# Designing a minibinder against streptococcal Asp3

An exposed β-strand poses two chemical problems at once: its backbone needs hydrogen-bond partners, while its mix of oily and polar side chains needs a matching cover. Our site presents such a strand, with loops nearby, on Asp3, an accessory Sec system protein from Streptococcus.

Target sequence: MKIQKHKEIYWGELRGASISKTRKDFTYLYGSTIIFHSPDQVYFENKLIASGQTIHEWSSSWNYQGDRQVPSLPLLKRGRSYSLTRDMTSYPSESVFLKLIFFDRYNREVSNHVERSDKMTFTYPEEAYSYKVQLLSAGVESFEFHCLRIEEILEESNG

Starting minibinder, 90 residues: EPIIELKGAKSLKELKERAEKVKKEREEEMKKDPELKQEMEVMLFVIKHGVKELKPGKTVFAVYRNGLFYKVTVELDKKGNIDVRVERLN

Co-folded model of the target and the binder:
Amino acid sequence: MKIQKHKEIYWGELRGASISKTRKDFTYLYGSTIIFHSPDQVYFENKLIASGQTIHEWSSSWNYQGDRQVPSLPLLKRGRSYSLTRDMTSYPSESVFLKLIFFDRYNREVSNHVERSDKMTFTYPEEAYSYKVQLLSAGVESFEFHCLRIEEILEESNG
Amino acid sequence: EPIIELKGAKSLKELKERAEKVKKEREEEMKKDPELKQEMEVMLFVIKHGVKELKPGKTVFAVYRNGLFYKVTVELDKKGNIDVRVERLN
């Protein structure tokens, strides 16, 4: 096993019997059924979830005050370019959108990107201090989720 | 707390068919016992959507549904028998 090679981000675990007490939730639970086979294999189903509803959220949060959430997204460097890829399959196909949101030092949103495909590229804004990634319903009924991947895009000067 | 098991299936197709049959045969009992109904539904979700390929030995799933957590164990033994057990965790 490689020590750390790729920035693979898994769903994360729903914690024990105290989930509703301890989380603002990072997963939409109302009417949902979730099967955790392994950290990199999660099945989600909710046939009643509205389009536009956030299904699951990850945060790079710099602020731990009053919040027991450990950051699930890696630290990124301002001004650098990255790709964000998701490894998941939805039913219907393409019924989950990927949203990336950047926040300044005062936790105010400075920009966002929404992407239907499995990959987006972005530059981490100079004003950003944290970011979140969300899965949004676009009419989803179910999906299997493996991971997100974040990789830095390095310029290539030759062909 | 109710514990639901299915034992001795020879394929994933048979496992699914037997689970559906049990659900239908015990439908009236499940109307009277919401916990039994919930455990049966959890078993079916795992059979349908969690188990894609059987691996020898035990495979364990954690399942969230309706505010509750379950451990579902699927075991493929050396004789090719498939057993499934559902246990409530909270």
């Amino acid at each position: 096993m490689k020590i750390q090679k790729h920035k693979e981000i898994y769903w994360g675990e729903l914690r024990g019997a105290s989930i509703s007490k301890t989380r603002k939730d990072f997963t939409y639970l109302y009417g949902s059924t979730i099967i955790f086979h392994s950290p990199d294999q999660v099945y989600f189903e909710n046939k009643l979830i509205a389009s536009g509803q956030t299904i699951h959220e990850w945060s790079s949060s710099w602020n731990y005050q009053g919040d027991r959430q450990v950051p699930s997204l890696p630290l990124l460097k301002r001004g650098r370019s990255y790709s964000l890829t998701r490894d998941m399959t939805s039913y219907p196909s393409e019924s989950v959108f990927l949203k990336l949101i950047f926040f300044d030092r005062y936790n105010r949103e400075v920009s966002n990107h929404v992407e239907r495909s499995d990959k987006m590229t972005f530059t981490y804004p100079e004003e950003a201090y944290s970011y979140k990634v969300q899965l949004l319903s676009a009419g989803v009924e179910s999906f299997e989720f493996h991971c997100l991947r974040i990789e830095e895009i390095l310029e290539e000067s030759n062909g | 707390e109710p514990i639901i098991e299915l034992k001795g299936a020879k394929s994933l197709k048979e496992l699914k068919e037997r689970a559906e049959k049990v659900k239908k045969e015990r439908e009236e009992e499940m109307k009277k016992d919401p916990e039994l109904k919930q455990e049966m539904e959890v078993m079916l979700f795992v059979i349908k959507h969690g188990v894609k390929e059987l691996k020898p030995g035990k495979t364990v799933f954690a399942v969230y549904r309706n505010g509750l957590f379950y451990k579902v164990t699927v075991e493929l033994d050396k004789k090719g028998n498939i057993d499934v057990r559902v246990e409530r965790l909270n």

Every structure and binding effect here is computed, not measured.

The binder's first strand pairs with the target backbone, Ala62 with target Phe36 and Tyr64 with target Ile34. Its second helix lies against target Thr33, Ile35, Tyr43 and Glu45. Each candidate makes replacements in the running best, initially this starting design.

## Tyr64Val and Phe69His

Problem: Could Tyr64Val with Phe69His boost binding?

Solution: No, predicted binding falls. On the binder's first strand, Val64 keeps the backbone bond but packs against target Leu14 and Phe36 instead of Leu29 and Ile34. On the second strand, His69 retains target Leu14 but loses Gly16 and Ile19. Reduced hydrophobic coverage may outweigh the hydrogen bonds that binder Asn66 gains.

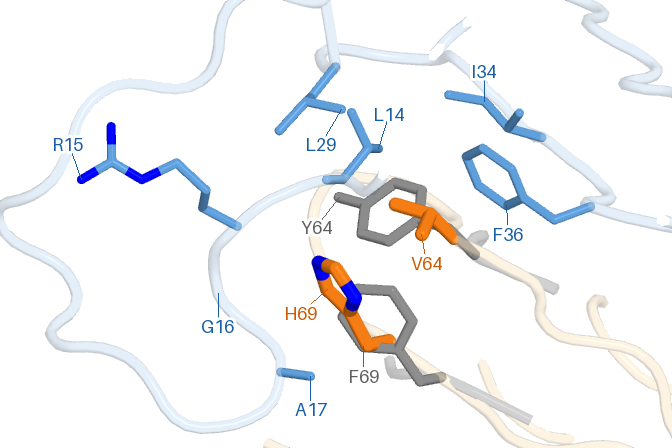
Tyr64Val and Phe69His near target Leu14, Leu29 and Phe36, with old side chains gray, new ones orange and target residues blue. Throughout, dashed lines are the polar contacts of just the one model drawn; the discussion ignores those that don't recur across predictions.

## Phe61Ser and Phe69Tyr

Problem: What is the expected outcome of Phe61Ser with Phe69Tyr?

Solution: Predicted binding is about unchanged, so neither is kept. Serine gives up the first-strand ring's packing against target Ile35 and His37, while Tyr69 hydrogen-bonds to the backbone of target Ile19. Loss and gain may cancel, or both may be minor.

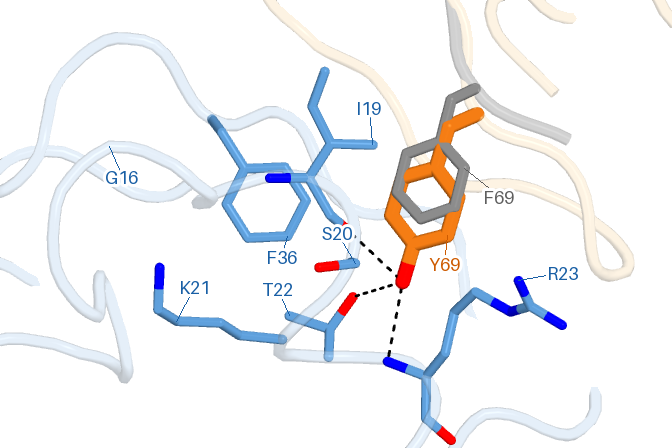
Phe69Tyr with target Gly16, Ile19 and Phe36.

## Phe45Tyr and Tyr64Met

Problem: Can you tell whether Phe45Tyr with Tyr64Met improves affinity?

Solution: Computed affinity drops sharply. On the binder's helix, Tyr45 adds a hydrogen bond to target Glu45, and Met64 preserves its predecessor's contacts. However, binder Phe61 and Val63 both lose their packing against target Ile35. New polar contacts may be poor compensation for uncovering that oily side chain.

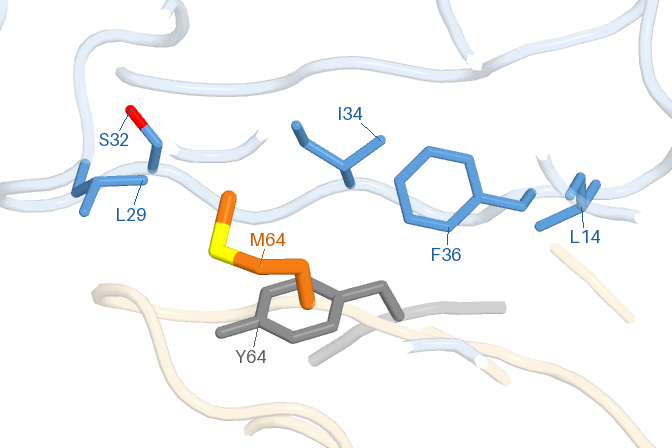
Tyr64Met with target Leu14, Leu29 and Ile34.

## Val46Met and Ala62Met

Problem: Plainly put, do Val46Met and Ala62Met help or harm?

Solution: They harm predicted binding greatly. The helix's Met46 still meets target Ile35, and the strand's Met62 still pairs with and rests against target Phe36. The contacts don't explain the loss, though crowding by longer side chains is plausible.

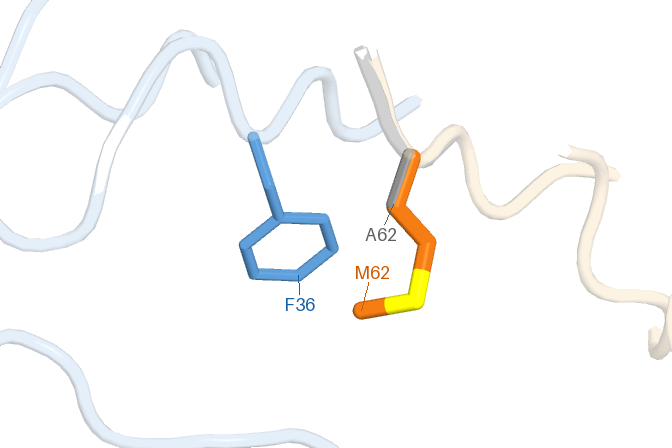
Ala62Met beside target Phe36.

## Phe45Met and Val60Ile

Problem: How does a candidate with Phe45Met and Val60Ile compare with the running best?

Solution: It is predicted to outperform it, and both replacements are carried forward. Met45 covers target Thr33 and Glu45 as the ring did, while strand position 60 still only grazes target Phe36 and His37. Flexible methionine may fit more comfortably, but the unchanged contacts cannot say which replacement matters.

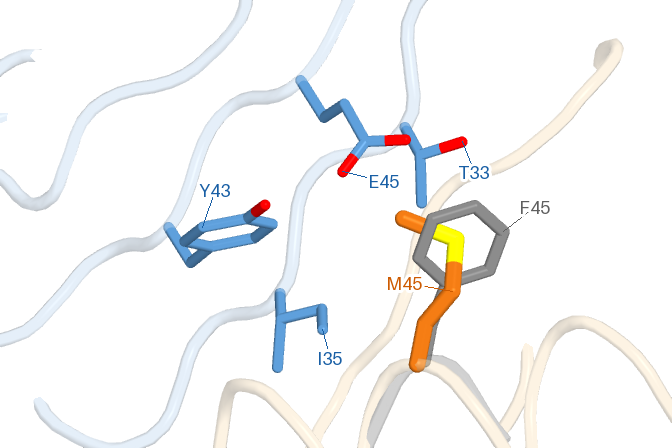
Phe45Met with target Thr33, Ile35, Tyr43 and Glu45.

## Thr59Gln and Ile82Val

Problem: Do Thr59Gln and Ile82Val sacrifice binding strength?

Solution: No, modelled strength improves, and both join the running best. First-strand position 59 still only brushes target His37, and third-strand position 82 makes no lasting target contact. Elsewhere, the backbone of binder Gly50 gains a hydrogen bond to target Gln41, while binder Ala62 and Tyr64 shed some packing. The benefit may be an indirect adjustment of the fit.

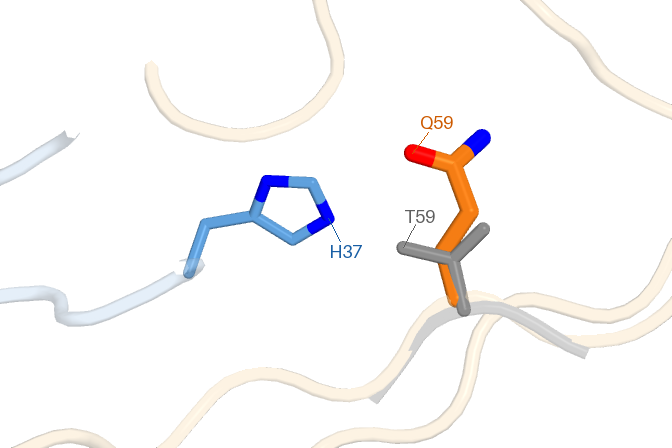
Thr59Gln beside target His37.

## Gln59Glu and Phe69Leu

Problem: Could Gln59Glu with Phe69Leu strengthen binding?

Solution: No, binding is expected to stay level, and the running best stands. Glu59 hydrogen-bonds to target His37, but the bond to target Gln41 disappears. Leu69 trades target Leu14, Gly16 and Ala17 for Ile19. These exchanges may roughly balance.

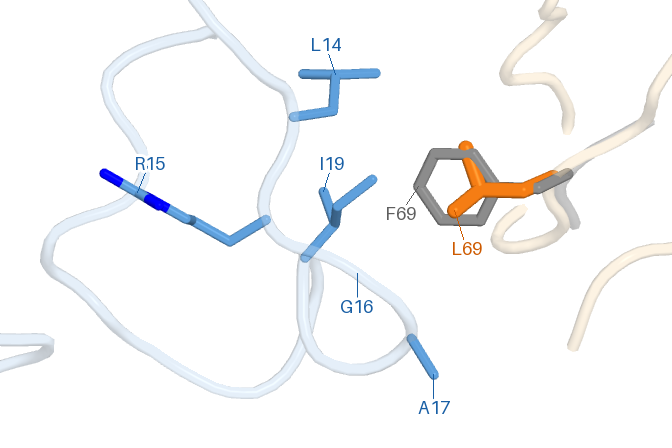
Phe69Leu with target Leu14, Gly16, Ala17 and Ile19.

## Phe61Ile and Val63Leu

Problem: What should we expect from Phe61Ile with Val63Leu?

Solution: Greatly diminished binding is predicted. Both original strand residues press against target Ile35, and Phe61 also meets target His37. The candidate cannot be placed reliably, so its contacts are unknown. Since both replacements remain hydrophobic, shape may matter here as well as oiliness.

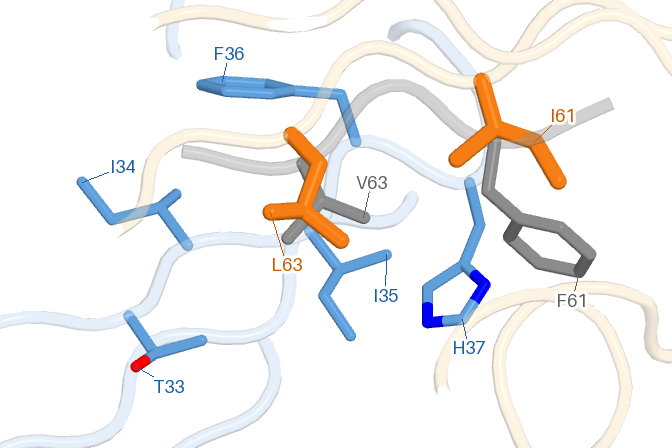
Phe61Ile and Val63Leu with target Thr33, Ile35 and His37.

## His49Leu and Phe69Trp

Problem: Would you say that His49Leu with Phe69Trp improves affinity?

Solution: No, predicted affinity drops. Leu49 on the helix still touches target Tyr43 but cannot hydrogen-bond to it. Bulky Trp69 exchanges target Gly16 and Ala17 for Phe36. The helix also loses Val46's contact with target Ile35 and Gly50's bond to target Gln41, suggesting that it sits less securely.

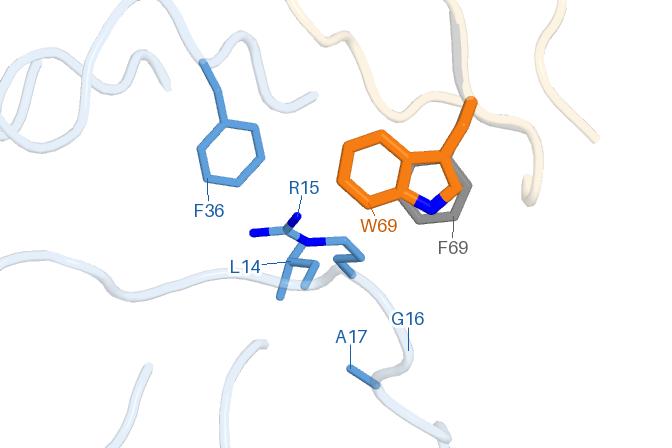
Phe69Trp with target Leu14, Gly16, Ala17 and Phe36.

## Gln59Asn and Asn66Ser

Problem: Do Gln59Asn and Asn66Ser help or harm?

Solution: Neither, really: computed binding is similar, and they are not kept. The shorter Asn59 loses its faint touch on target His37, and loop position 66 skims target Ser32 either way. Both positions seem peripheral enough to accept these polar swaps.

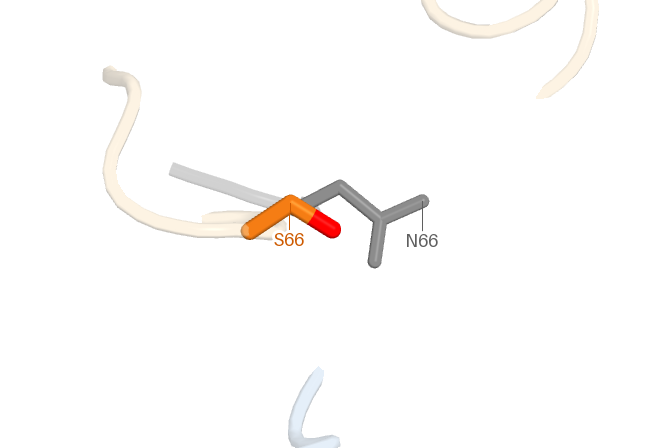
Asn66Ser, with no target residue near enough to draw.

## Lys52Asn and Arg65Tyr

Problem: How do Lys52Asn and Arg65Tyr fare against the running best?

Solution: They are predicted to underperform it by a wide margin. In a binder loop, neutral Asn52 loses lysine's salt bridge to target Glu144 and most of its contact with target Gln41. On the strand, Tyr65 touches target Thr33 without arginine's hydrogen bond. These polar losses plausibly contribute, though their shares cannot be separated.

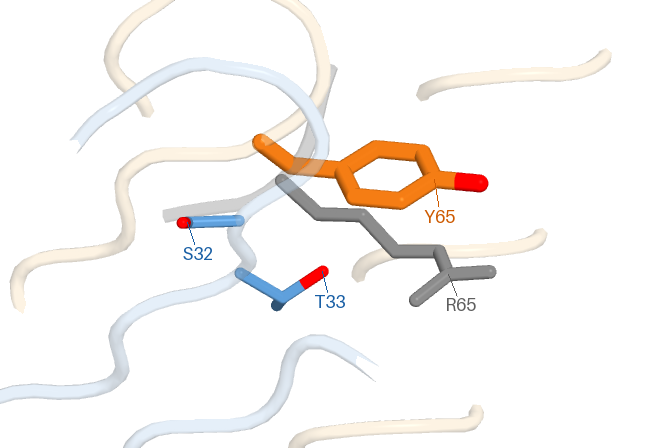
Arg65Tyr beside target Ser32 and Thr33.

## Gly50Val and Phe61Tyr

Problem: Do Gly50Val and Phe61Tyr cost binding strength?

Solution: No, modelled strength is preserved, though the running best stays. Val50 packs against target Ile35 and Tyr43 in place of glycine's bond to target Gln41, and Tyr61 keeps the ring's contacts. Binder His49 loses its hydrogen bond while binder Gln59 gains one, so the trade appears even.

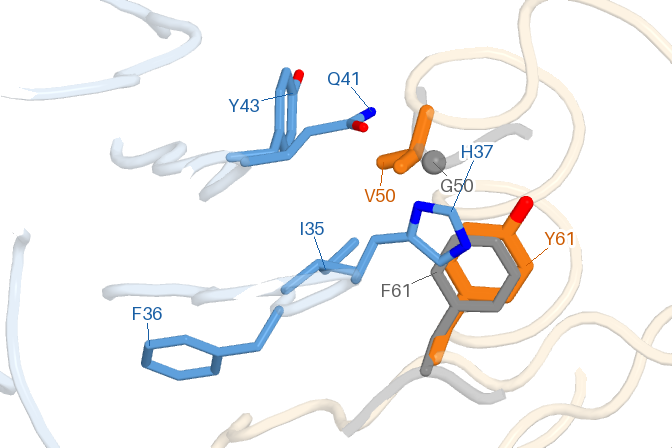
Gly50Val and Phe61Tyr with target Ile35, His37, Gln41 and Tyr43.

## Met45His and His49Thr

Problem: Could Met45His with His49Thr tighten binding?

Solution: No, predicted binding falls steeply. His45 keeps target Thr33 but loses target Glu45, and short Thr49 scarcely reaches target Tyr43, forfeiting the hydrogen bond. The helix probably covers this face less completely.

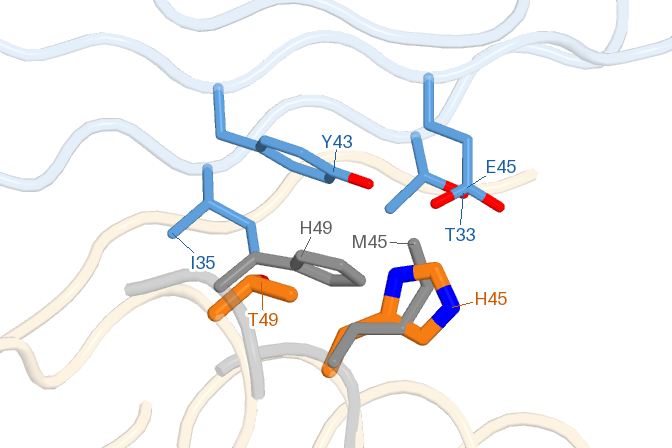
Met45His and His49Thr with target Thr33, Tyr43 and Glu45.

## Phe61Thr and Arg65His

Problem: What outcome is expected from Phe61Thr with Arg65His?

Solution: Much weaker binding is predicted. His65 preserves the contacts with target Thr33, but Thr61 only grazes target Ile35 and His37. Since serine at 61 is tolerated in another pairing, the missing ring is an incomplete explanation. Binder Val46 also leaves target Ile35, and binder Gly50 switches its bond from target Gln41 to His37, suggesting a wider shift.

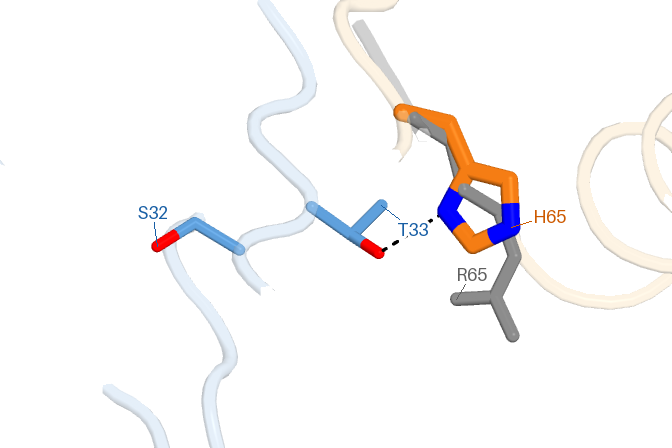
Arg65His beside target Ser32 and Thr33.

## Val63Ile and Phe69His

Problem: Can you judge whether Val63Ile with Phe69His improves affinity?

Solution: Computed affinity drops sharply. In the running best, Val63 meets target Ile35, and Phe69 covers target Leu14, Gly16 and Ala17. No trustworthy arrangement emerges for the candidate, so crowding at 63 and excess polarity at 69 remain guesses.

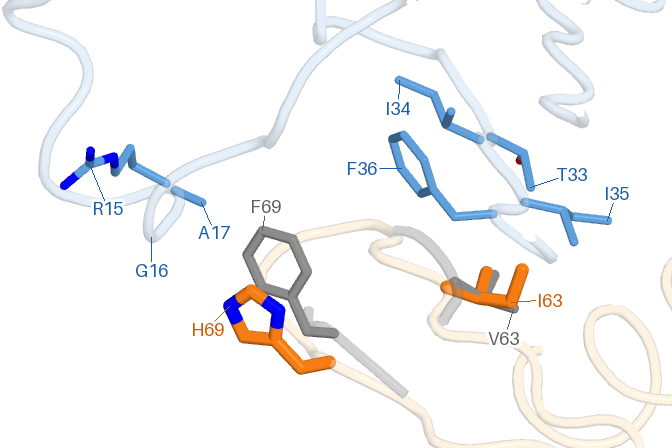
Val63Ile and Phe69His laid onto the earlier design's pose, with target Gly16, Ala17 and Ile35.

## What Asp3 wants from a binder

The best design combines Phe45Met, Thr59Gln, Val60Ile and Ile82Val. Its interface is confidently modelled, and it is predicted to bind far better than the start.

Final sequence: EPIIELKGAKSLKELKERAEKVKKEREEEMKKDPELKQEMEVMLMVIKHGVKELKPGKQIFAVYRNGLFYKVTVELDKKGNVDVRVERLN

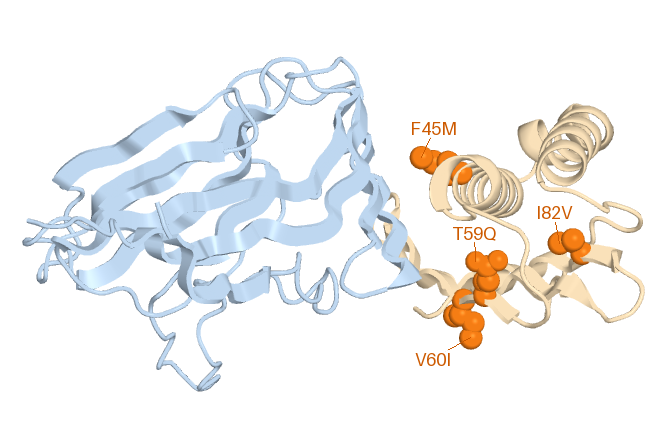
The final complex, with the target pale blue, the binder pale orange and side chains that differ from the start as orange spheres.

The predictions favor a binder strand that pairs with target Phe36 and Ile34 through positions 62 and 64, with hydrophobic cover for target Ile35 from binder Val46, Phe61 and Val63. Around this core they favor flexible Met45 over target Thr33 and Glu45, Tyr64 against target Leu29, and Phe69 on the nearby target loop. The favored polar partners are binder His49 for target Tyr43, binder Lys52 for target Glu144, and binder Arg65 for target Thr33.

Because the replacements come in pairs, advice about any single position is an inference. Tyrosine or serine at 61, and tyrosine or leucine at 69, appear tolerable in the pairings tried. The predictions discourage enlarging Val46, Ala62 or Val63, placing histidine or tryptophan at 69, and stripping away the polar contacts at 49, 52 and 65 without compensation.